# A minibinder interface on a DUF6626 family protein

The target was a DUF6626 family protein from Aurantimonas.

Target sequence: MKISDVYRELSSAEFARSQLEFSEIWLGRSKRYYSHLLAEGREPGIGTLIALEGRLRRQAGIAVQPEDRELLRRLGQRLRLHIETRGLIRAHRTRAGISTAESESLDRPRT

Starting binder sequence: MSEAQKILREYRDRVKEKAEEFMKKKGMTGNYTIKAASYLLMPNVIAVVLDFIDLDSPKPGGEVVDIAAVIVNREENELELVEDPDAKAQ

Computed backbone of the complex, before any changes:
């Protein structure tokens, strides 16, 4: 589940009417945050995903239409699963000594 | 046999196919193996965390060089590859 999948579904259901609104209302970030992620080909960090899940849960609790409640709950459940799965991947990478930066590899000869 | 192990036995070949997609994307050619490291079991869904092991490493049993997961949605009969997006995408 990529962040753009969530934006697309919320946009199609008229919940996130712009990238600016998605950034501020749904992600709890600055208005250009989402467009910057897209331009850099990056995904949000876990903290931002937790904020998004909380917003999805709150909106599901006040949605009037049953189909809107079902959509928002389904997205929230899939996002929770994705968040927990990423947490497990990160924990296993740490235990294995794998990192995204090699600043701790100073003992390795370079040439 | 645990419930996770029973489910993963049913989906073994399809989980392996997804893991091989990850290996191809990461340029893992040569003598690699895949080991299920842990599970997250939820209603109708299992996430399996996979160690990707380089068997040509001098380490006994090989060296874990990457980690990814496969989410199995049994209700939709769908599999999704999940990786750490902060890892270098080369």
């Amino acid at each position: 589940m990529k962040i753009s999948d969530v934006y697309r579904e919320l946009s199609s259901a008229e919940f996130a009417r712009s990238q600016l609104e998605f950034s501020e209302i749904w992600l709890g970030r600055s208005k250009r945050y989402y467009s910057h992620l897209l331009a850099e080909g990056r995904e949000p960090g876990i903290g931002t995903l937790i904020a998004l899940e909380g917003r999805l849960r709150r909106q599901a609790g006040i949605a009037v239409q049953p189909e809107d409640r079902e959509l928002l709950r389904r997205l929230g459940q899939r996002l929770r699963l994705h968040i927990e799965t990423r947490g497990l991947i990160r924990a296993h990478r740490t235990r294995a000594g794998i990192s995204t930066a090699e600043s701790e590899s100073l003992d390795r000869p370079r040439t | 046999m645990s419930e996770a192990q029973k489910i993963l036995r049913e989906y073994r070949d399809r989980v392996k196919e997804k893991a091989e997609e990850f290996m191809k994307k990461k340029g893992m050619t040569g003598n690699y193996t895949i080991k299920a490291a842990s599970y997250l079991l939820m209603p109708n869904v299992i996430a399996v965390v996979l160690d990707f092991i380089d068997l040509d490493s001098p380490k006994p049993g090989g060296e874990v060089v990457d980690i990814a997961a496969v989410i199995v949605n049994r209700e939709e009969n769908e599999l999704e590859l999940v990786e750490d997006p902060d890892a270098k995408a080369q």

All structures and outcomes here are in silico predictions, not measurements of binding.

## The binder's third strand and the target's Ile89

The first trial, Lys25Ser + Ile67Val, performed on a par with the starting design in silico and was not kept. On the binder's third strand, Ile67 had rested against the target's Ile89, His92 and Arg93. Valine, one carbon smaller but also branched next to the backbone, reached the same residues. Position 25, in the binder's first helix, made no lasting contact either way.

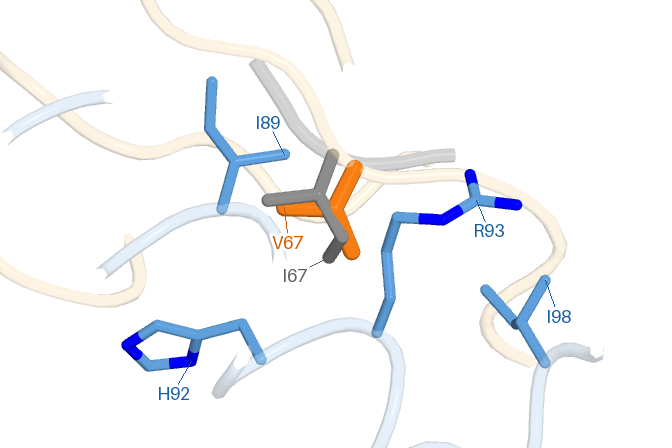
Ile67Val beside target Ile89, His92, Arg93 and Ile98, with the old side chain gray, the new one orange and target residues blue. Dashes in these pictures mark polar contacts in a single prediction; only those that persist from model to model count as bonds in the text.

Ile67Leu + Ile71Thr underperformed the starting design in silico. The binder shifted, and its Leu67 touched target His92 and Arg93 but missed Ile89. Thr71, also on the third strand, still met target Leu81 and Thr85, though with a smaller, more polar side chain. Either the altered branching or the reduced nonpolar surface could have been responsible.

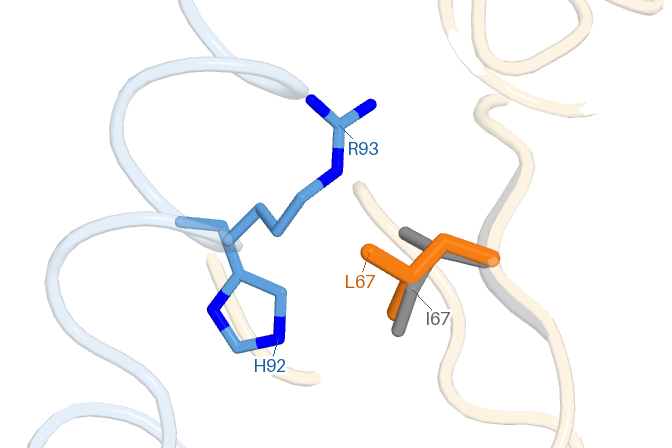
Ile67Leu near target His92 and Arg93, with the old binder superposed on the new pose.

With Ala69Leu + Glu80Phe + Pro85Val, the design underperformed by a wide margin, and no reliable binding mode was predicted. The binder's Ala69 had lain against target Ile89, its Glu80 had hydrogen-bonded to the backbone of target Met1, and its Pro85 had touched target Arg86. Crowding at position 69 was plausible, but could not be separated from the other mutations.

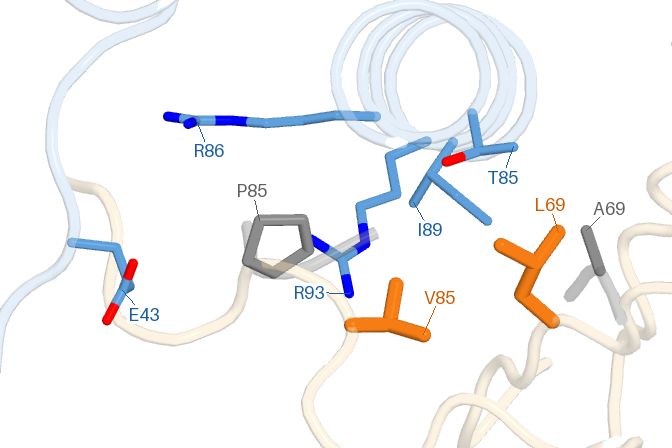
Pro85Val and Ala69Leu with target Glu43, Thr85, Arg86, Ile89 and Arg93.

Ala37Lys + Ala69Met + Ile71Phe likewise underperformed severely in silico, leaving the placement of the binder uncertain. All three mutations enlarged side chains near one target helix: Ala37 had grazed target His92, Ala69 had met Ile89, and Ile71 had covered Leu81 and Thr85. The added bulk may have kept the binder's sheet from lying close to that helix.

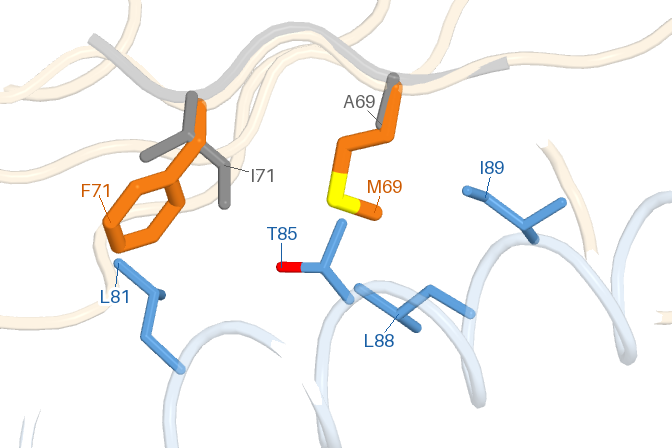
Ile71Phe and Ala69Met near target Leu81, Thr85, Leu88 and Ile89, with the variant placed on the earlier design's pose.

## The edge of the sheet and the first helix

Val64Gly + Val65Thr + Asp66Glu came out about level with the starting design, which stayed in place. These third-strand positions gave up, respectively, packing on target Ala96, a glancing touch on Ile98 and a salt bridge to Arg93. The binder moved, and Gln5 and Leu8 in its first helix reached Glu102 and Leu106 in the target's tail. The new contacts may have offset the losses.

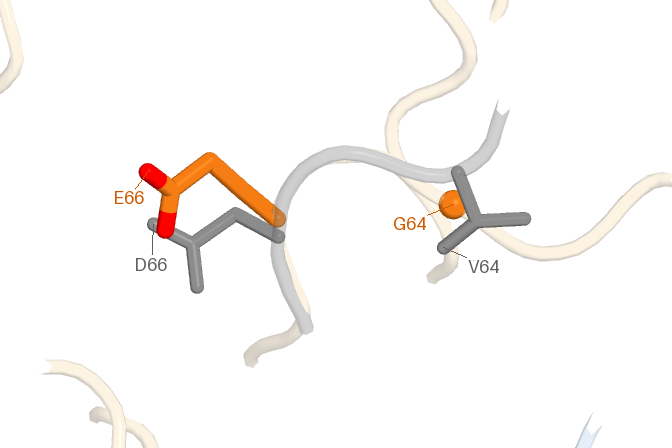
Val64Gly and Asp66Glu, with the old binder superposed on the new pose and no target residue near enough to draw.

Glu3Leu + Lys18Leu + Ile67Val outperformed the starting design in silico and became the best design so far, carrying all three mutations forward. The binder's Val67 retained the contacts with target Ile89, His92 and Arg93, while positions 3 and 18 had no persistent partner before or after. The contacts therefore did not explain the gain. Since Ile67Val had appeared earlier without benefit, the helix-favoring leucines may have helped indirectly, through the binder's own fold.

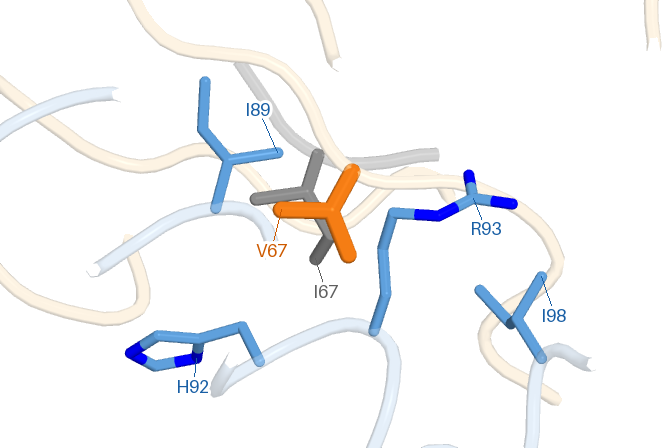
Ile67Val with target Ile89, His92, Arg93 and Ile98.

## The binder's face opposite Ile89 and Arg93

Ala69Met + Glu83Arg heavily underperformed the best design so far in silico. The binder's Met69 spread across target Thr85, Leu88 and Ile89, but the pose changed, and binder Ala47 and Val82 lost Thr85 while Val67 lost Ile89. The long side chain seemed to gain contacts at its neighbors' expense. In a binder loop, Arg83 replaced a glutamate that had skimmed target Arg86 and Ile89, putting a positive charge near target Arg93, where repulsion was likely.

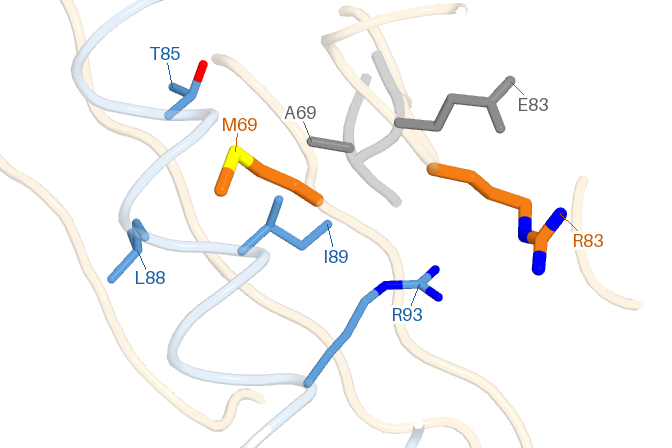
Ala69Met and Glu83Arg with target Thr85, Leu88, Ile89 and Arg93.

Ala68His + Lys88Glu roughly matched the best design so far and was set aside. Binder position 68 only brushed target Ile89 with either side chain, and position 88, in the second helix, lost a faint contact with target Ala101. In an apparently even exchange, the binder's Ser38 lost its hydrogen bond to target His92, while its first helix engaged the tail, including a salt bridge from binder Arg9 to target Glu104.

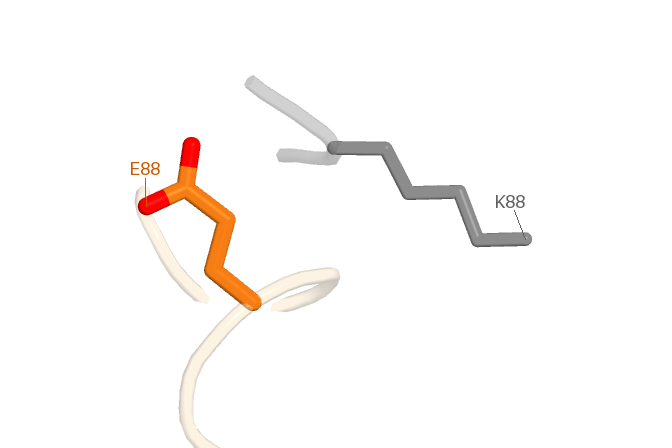
Lys88Glu, with the old binder superposed on the new pose and no target residue within drawing range.

A large underperformance in silico followed Asp66Ser + Ala87Val. The binder's Ser66, short and uncharged, did not replace the salt bridge to target Arg93, and position 87 in the second helix remained at that arginine's fringe. The binder shifted, separating its Val67 from target Ile89. The variant carrying Asp66Glu had lost the same bridge without penalty, so that loss alone was an incomplete explanation.

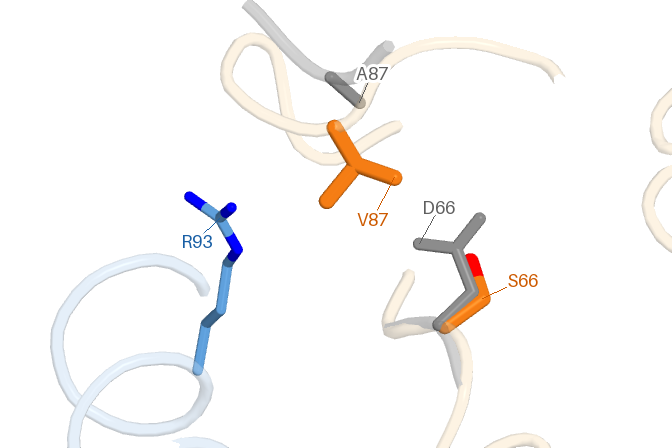
Asp66Ser and Ala87Val near target Arg93, with the old binder superposed on the new pose.

Val65Leu + Asp84Glu made little difference in silico and was not adopted. Binder position 65 stayed at the margin of target Ile98. In the loop after the fourth strand, binder Asp84 had formed salt bridges with target Arg90 and Arg93; the longer glutamate paired with Arg86 and Arg90 and touched Ile89. This arginine-rich patch appeared to offer a carboxylate alternative partners.

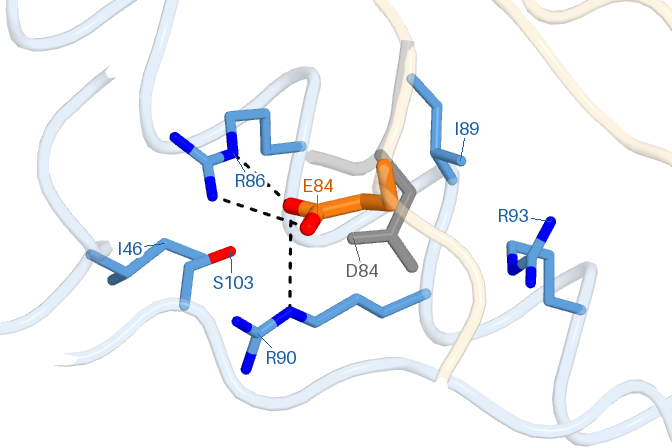
Asp84Glu among target Ile46, Arg86, Ile89, Arg90, Arg93 and Ser103.

Val67Leu + Val82Pro + Ala87Met underperformed drastically in silico and yielded no dependable model of the complex. The binder's Val82, on the fourth strand, had sat against target His82, Thr85 and Ile89. Proline lacks a backbone amide hydrogen and may have disrupted that strand. The trial also altered binder Val67, another partner of Ile89, and enlarged Ala87 near target Arg93, so no single cause stood out.

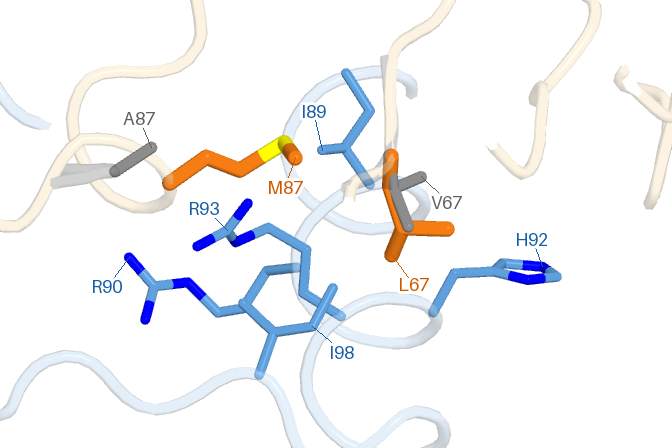
Val67Leu and Ala87Met near target Ile89, Arg90, His92, Arg93 and Ile98, with the variant placed on the earlier design's pose.

## The surface around the target's Thr85 and Arg86

Leu40Ile + Val82Tyr underperformed the best design so far in silico, although both side chains touched more of the target. On the binder's first strand, Ile40 added target Leu81, Thr85 and Leu88 to the existing Glu84 contact, while Tyr82 extended to target Arg86. However, binder Ile71 lost target Thr85, and binder Asp84 lost its salt bridge to target Arg93. Broader packing seemingly did not repay the disturbance nearby.

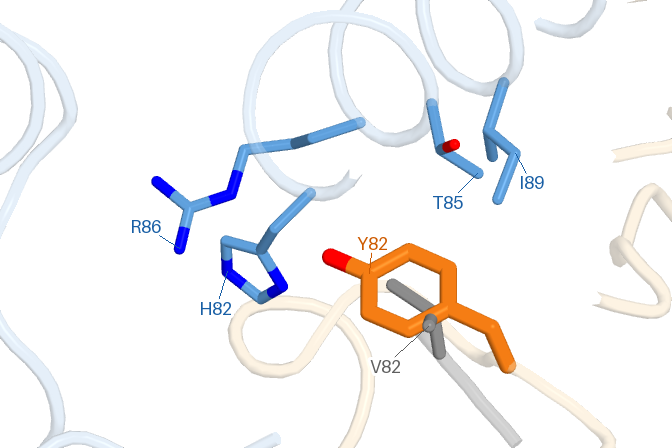
Val82Tyr with target His82, Thr85, Arg86 and Ile89.

The next trial, Ala47Gly + Asp84Asn + Pro85Phe, also underperformed in silico. Glycine removed the methyl group by which the binder's second strand had met target Thr85. Binder Asn84 still lay against target Arg93 but had no charge for salt bridges. Phe85, in the second helix, kept target Arg86 and reached Glu43, which apparently did not compensate.

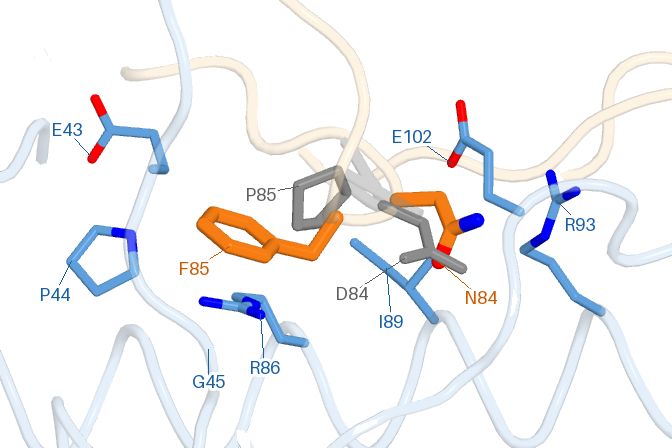
Asp84Asn and Pro85Phe with target Glu43, Pro44, Gly45, Arg86, Ile89, Arg93 and Glu102.

## The target's His92 and its tail

Asp51His + Lys59Ala outperformed the best design so far in silico and took its place, with both mutations retained. On the binder's second strand, Asp51 had hardly reached target His92. Histidine, offering both polar nitrogens and a flat ring, hydrogen-bonded to His92 and lay against target Ile98. As the pose adjusted, binder Tyr39 took over from Ser38 in hydrogen-bonding to His92, and packed against both it and target Leu88. Loop position 59 had no regular contact in either form, making His51 the likelier contributor, though it was not tested alone.

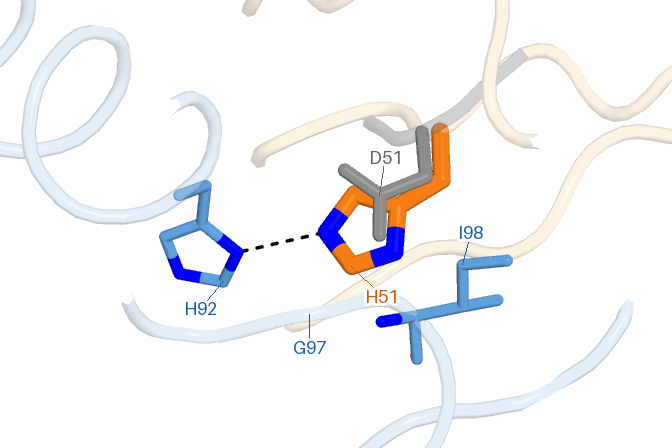
Asp51His near target His92, Gly97 and Ile98, with the old binder superposed on the new pose.

Arg12Glu + Lys35Tyr + Glu80Thr performed about as well in silico as this design and was not kept. The binder's Arg12 had packed on target Leu106 and hydrogen-bonded to the backbone of Leu106 and Arg108; glutamate did neither. First-strand position 35 lost its light touch on the tail, and Thr80 gave up the hydrogen bond to target Met1. These contacts with the target's ends thus appeared dispensable.

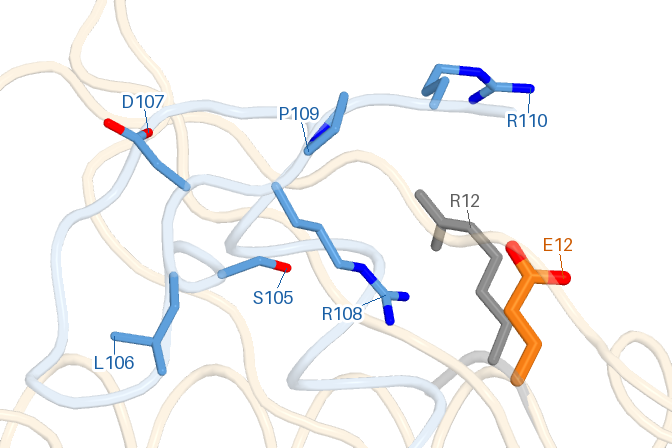
Arg12Glu with the target's tail from Ser105 to Arg110.

## The fourth strand and the flanks of the interface

Glu80Tyr + Val82Met underperformed the best design so far by a large margin in silico. The binder's Tyr80 left target Met1 and only skimmed Leu81. Met82 kept the valine's partners and added target Arg86, but the binder shifted and its Tyr39 parted from target Leu88 and His92. Because losing the Met1 hydrogen bond had just been tolerated, extra bulk on the fourth strand was the more plausible cause.

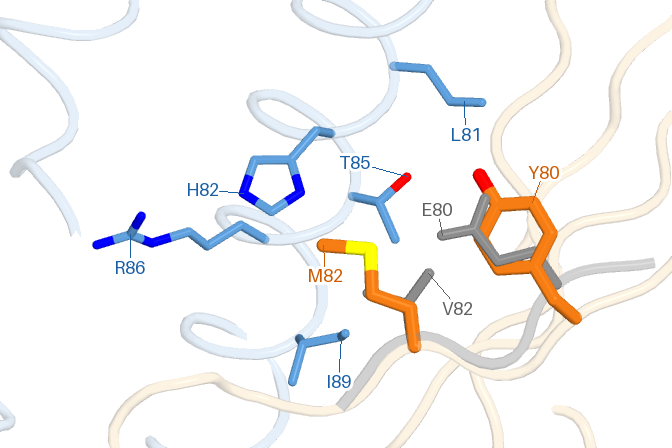
Val82Met and Glu80Tyr near target Leu81, His82, Thr85, Arg86 and Ile89, with the old binder superposed on the new pose.

Ala36Lys + Ala47Ile + Asp66Asn underperformed in silico as well. The binder's Ala36, on the first strand, had paired backbone to backbone with target Glu104 and packed on Leu106; lysine kept only a trace of the latter contact. Binder Ile47 met target Leu88 instead of Thr85, and Asn66 reduced the salt bridge with target Arg93 to a hydrogen bond. Any of these could have contributed, as could the shift that took binder Leu41 off target Leu81.

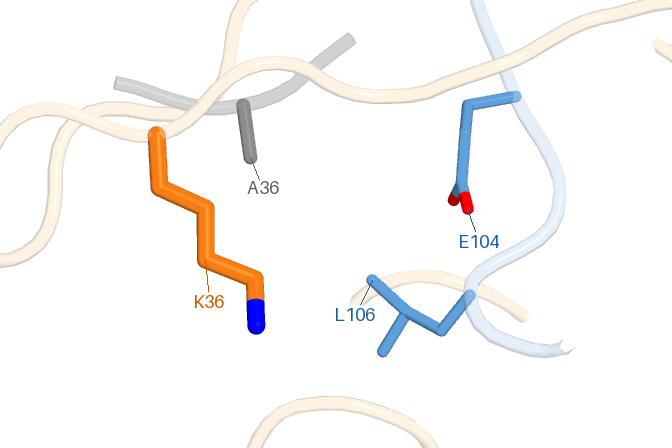
Ala36Lys with target Glu104 and Leu106.

In silico, Leu8Tyr + Asp84Gln underperformed the best design so far. Tyr8, in the binder's first helix, lost the leucine's contact with target Glu104. Binder Gln84 touched target Arg93 and hydrogen-bonded to Glu102, but formed no salt bridge, and binder Tyr39 again left target Leu88 and His92. Together with the asparagine and glutamate variants, this suggested that charge mattered more than length at position 84.

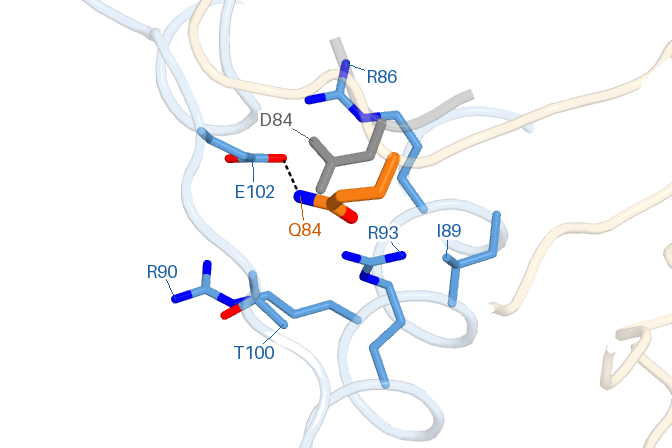
Asp84Gln among target Arg86, Ile89, Arg90, Arg93, Thr100 and Glu102.

Ala68Leu + Val82Leu sharply underperformed in silico. Binder position 68 remained peripheral to target Ile89, while Leu82 added target Arg86 to the valine's contacts. As in the Met82 variant, the binder moved, its Leu40 settled on target Glu84 and Leu88, and its Tyr39 came away from Leu88 and His92. The resemblance pointed to position 82, without isolating it.

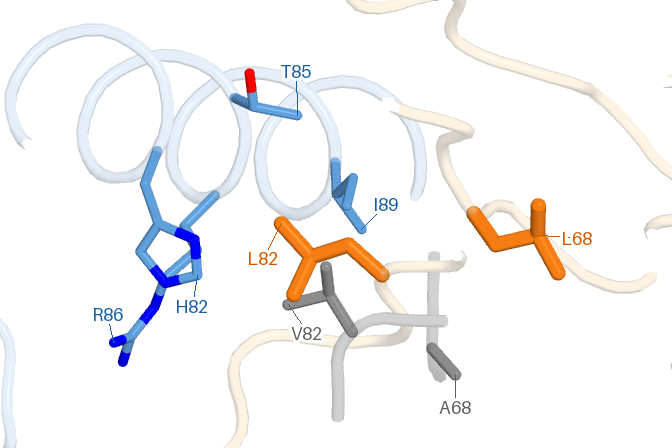
Val82Leu and Ala68Leu near target His82, Thr85, Arg86 and Ile89, with the old binder superposed on the new pose.

## What the target wanted from a binder

The best design overall carried Glu3Leu + Lys18Leu + Asp51His + Lys59Ala + Ile67Val. It far outperformed the starting design in silico, and its interface was predicted with confidence.

Final binder sequence: MSLAQKILREYRDRVKELAEEFMKKKGMTGNYTIKAASYLLMPNVIAVVLHFIDLDSPAPGGEVVDVAAVIVNREENELELVEDPDAKAQ

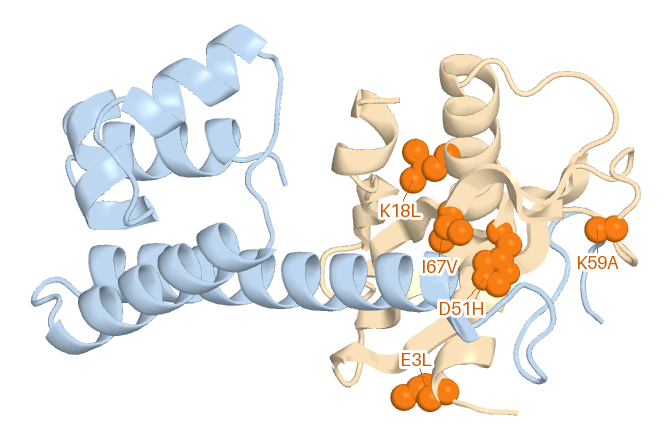
The whole final complex, with the target pale blue, the binder pale orange and the side chains that differ from the start as orange spheres.

The predictions favored a sheet of compact, nonpolar side chains laid against the target's Leu81, Thr85, Leu88 and Ile89. The binder supplied Val45, Ala47, Val49, Val67, Ala69, Ile71 and Val82, with Leu41 and Met42 beside target Leu81. Position 67 accepted valine or isoleucine, whereas both variants with leucine underperformed. So did every variant that replaced Ala47, Ala69, Ile71 or Val82, although always alongside other mutations. Shape seemed to matter as well as size, since the variant with tyrosine at 82 suffered less than those with leucine or methionine.

Around that core, the predictions favored side chains able both to pack and to hydrogen-bond near target His92, as binder Tyr39 and His51 did. They also favored acidic residues facing the target's arginines: aspartate or glutamate at binder position 84 and, less certainly, at 66. The binder's Ile34 and Ala36 paired with the backbone of the target's tail, while the hydrogen bonds from its Arg12 and Glu80 appeared optional.

The designs predicted to bind best avoided bulk at binder position 69, proline in the fourth strand, positive charge near target Arg93, and side chains that reached more of the target while displacing their neighbors.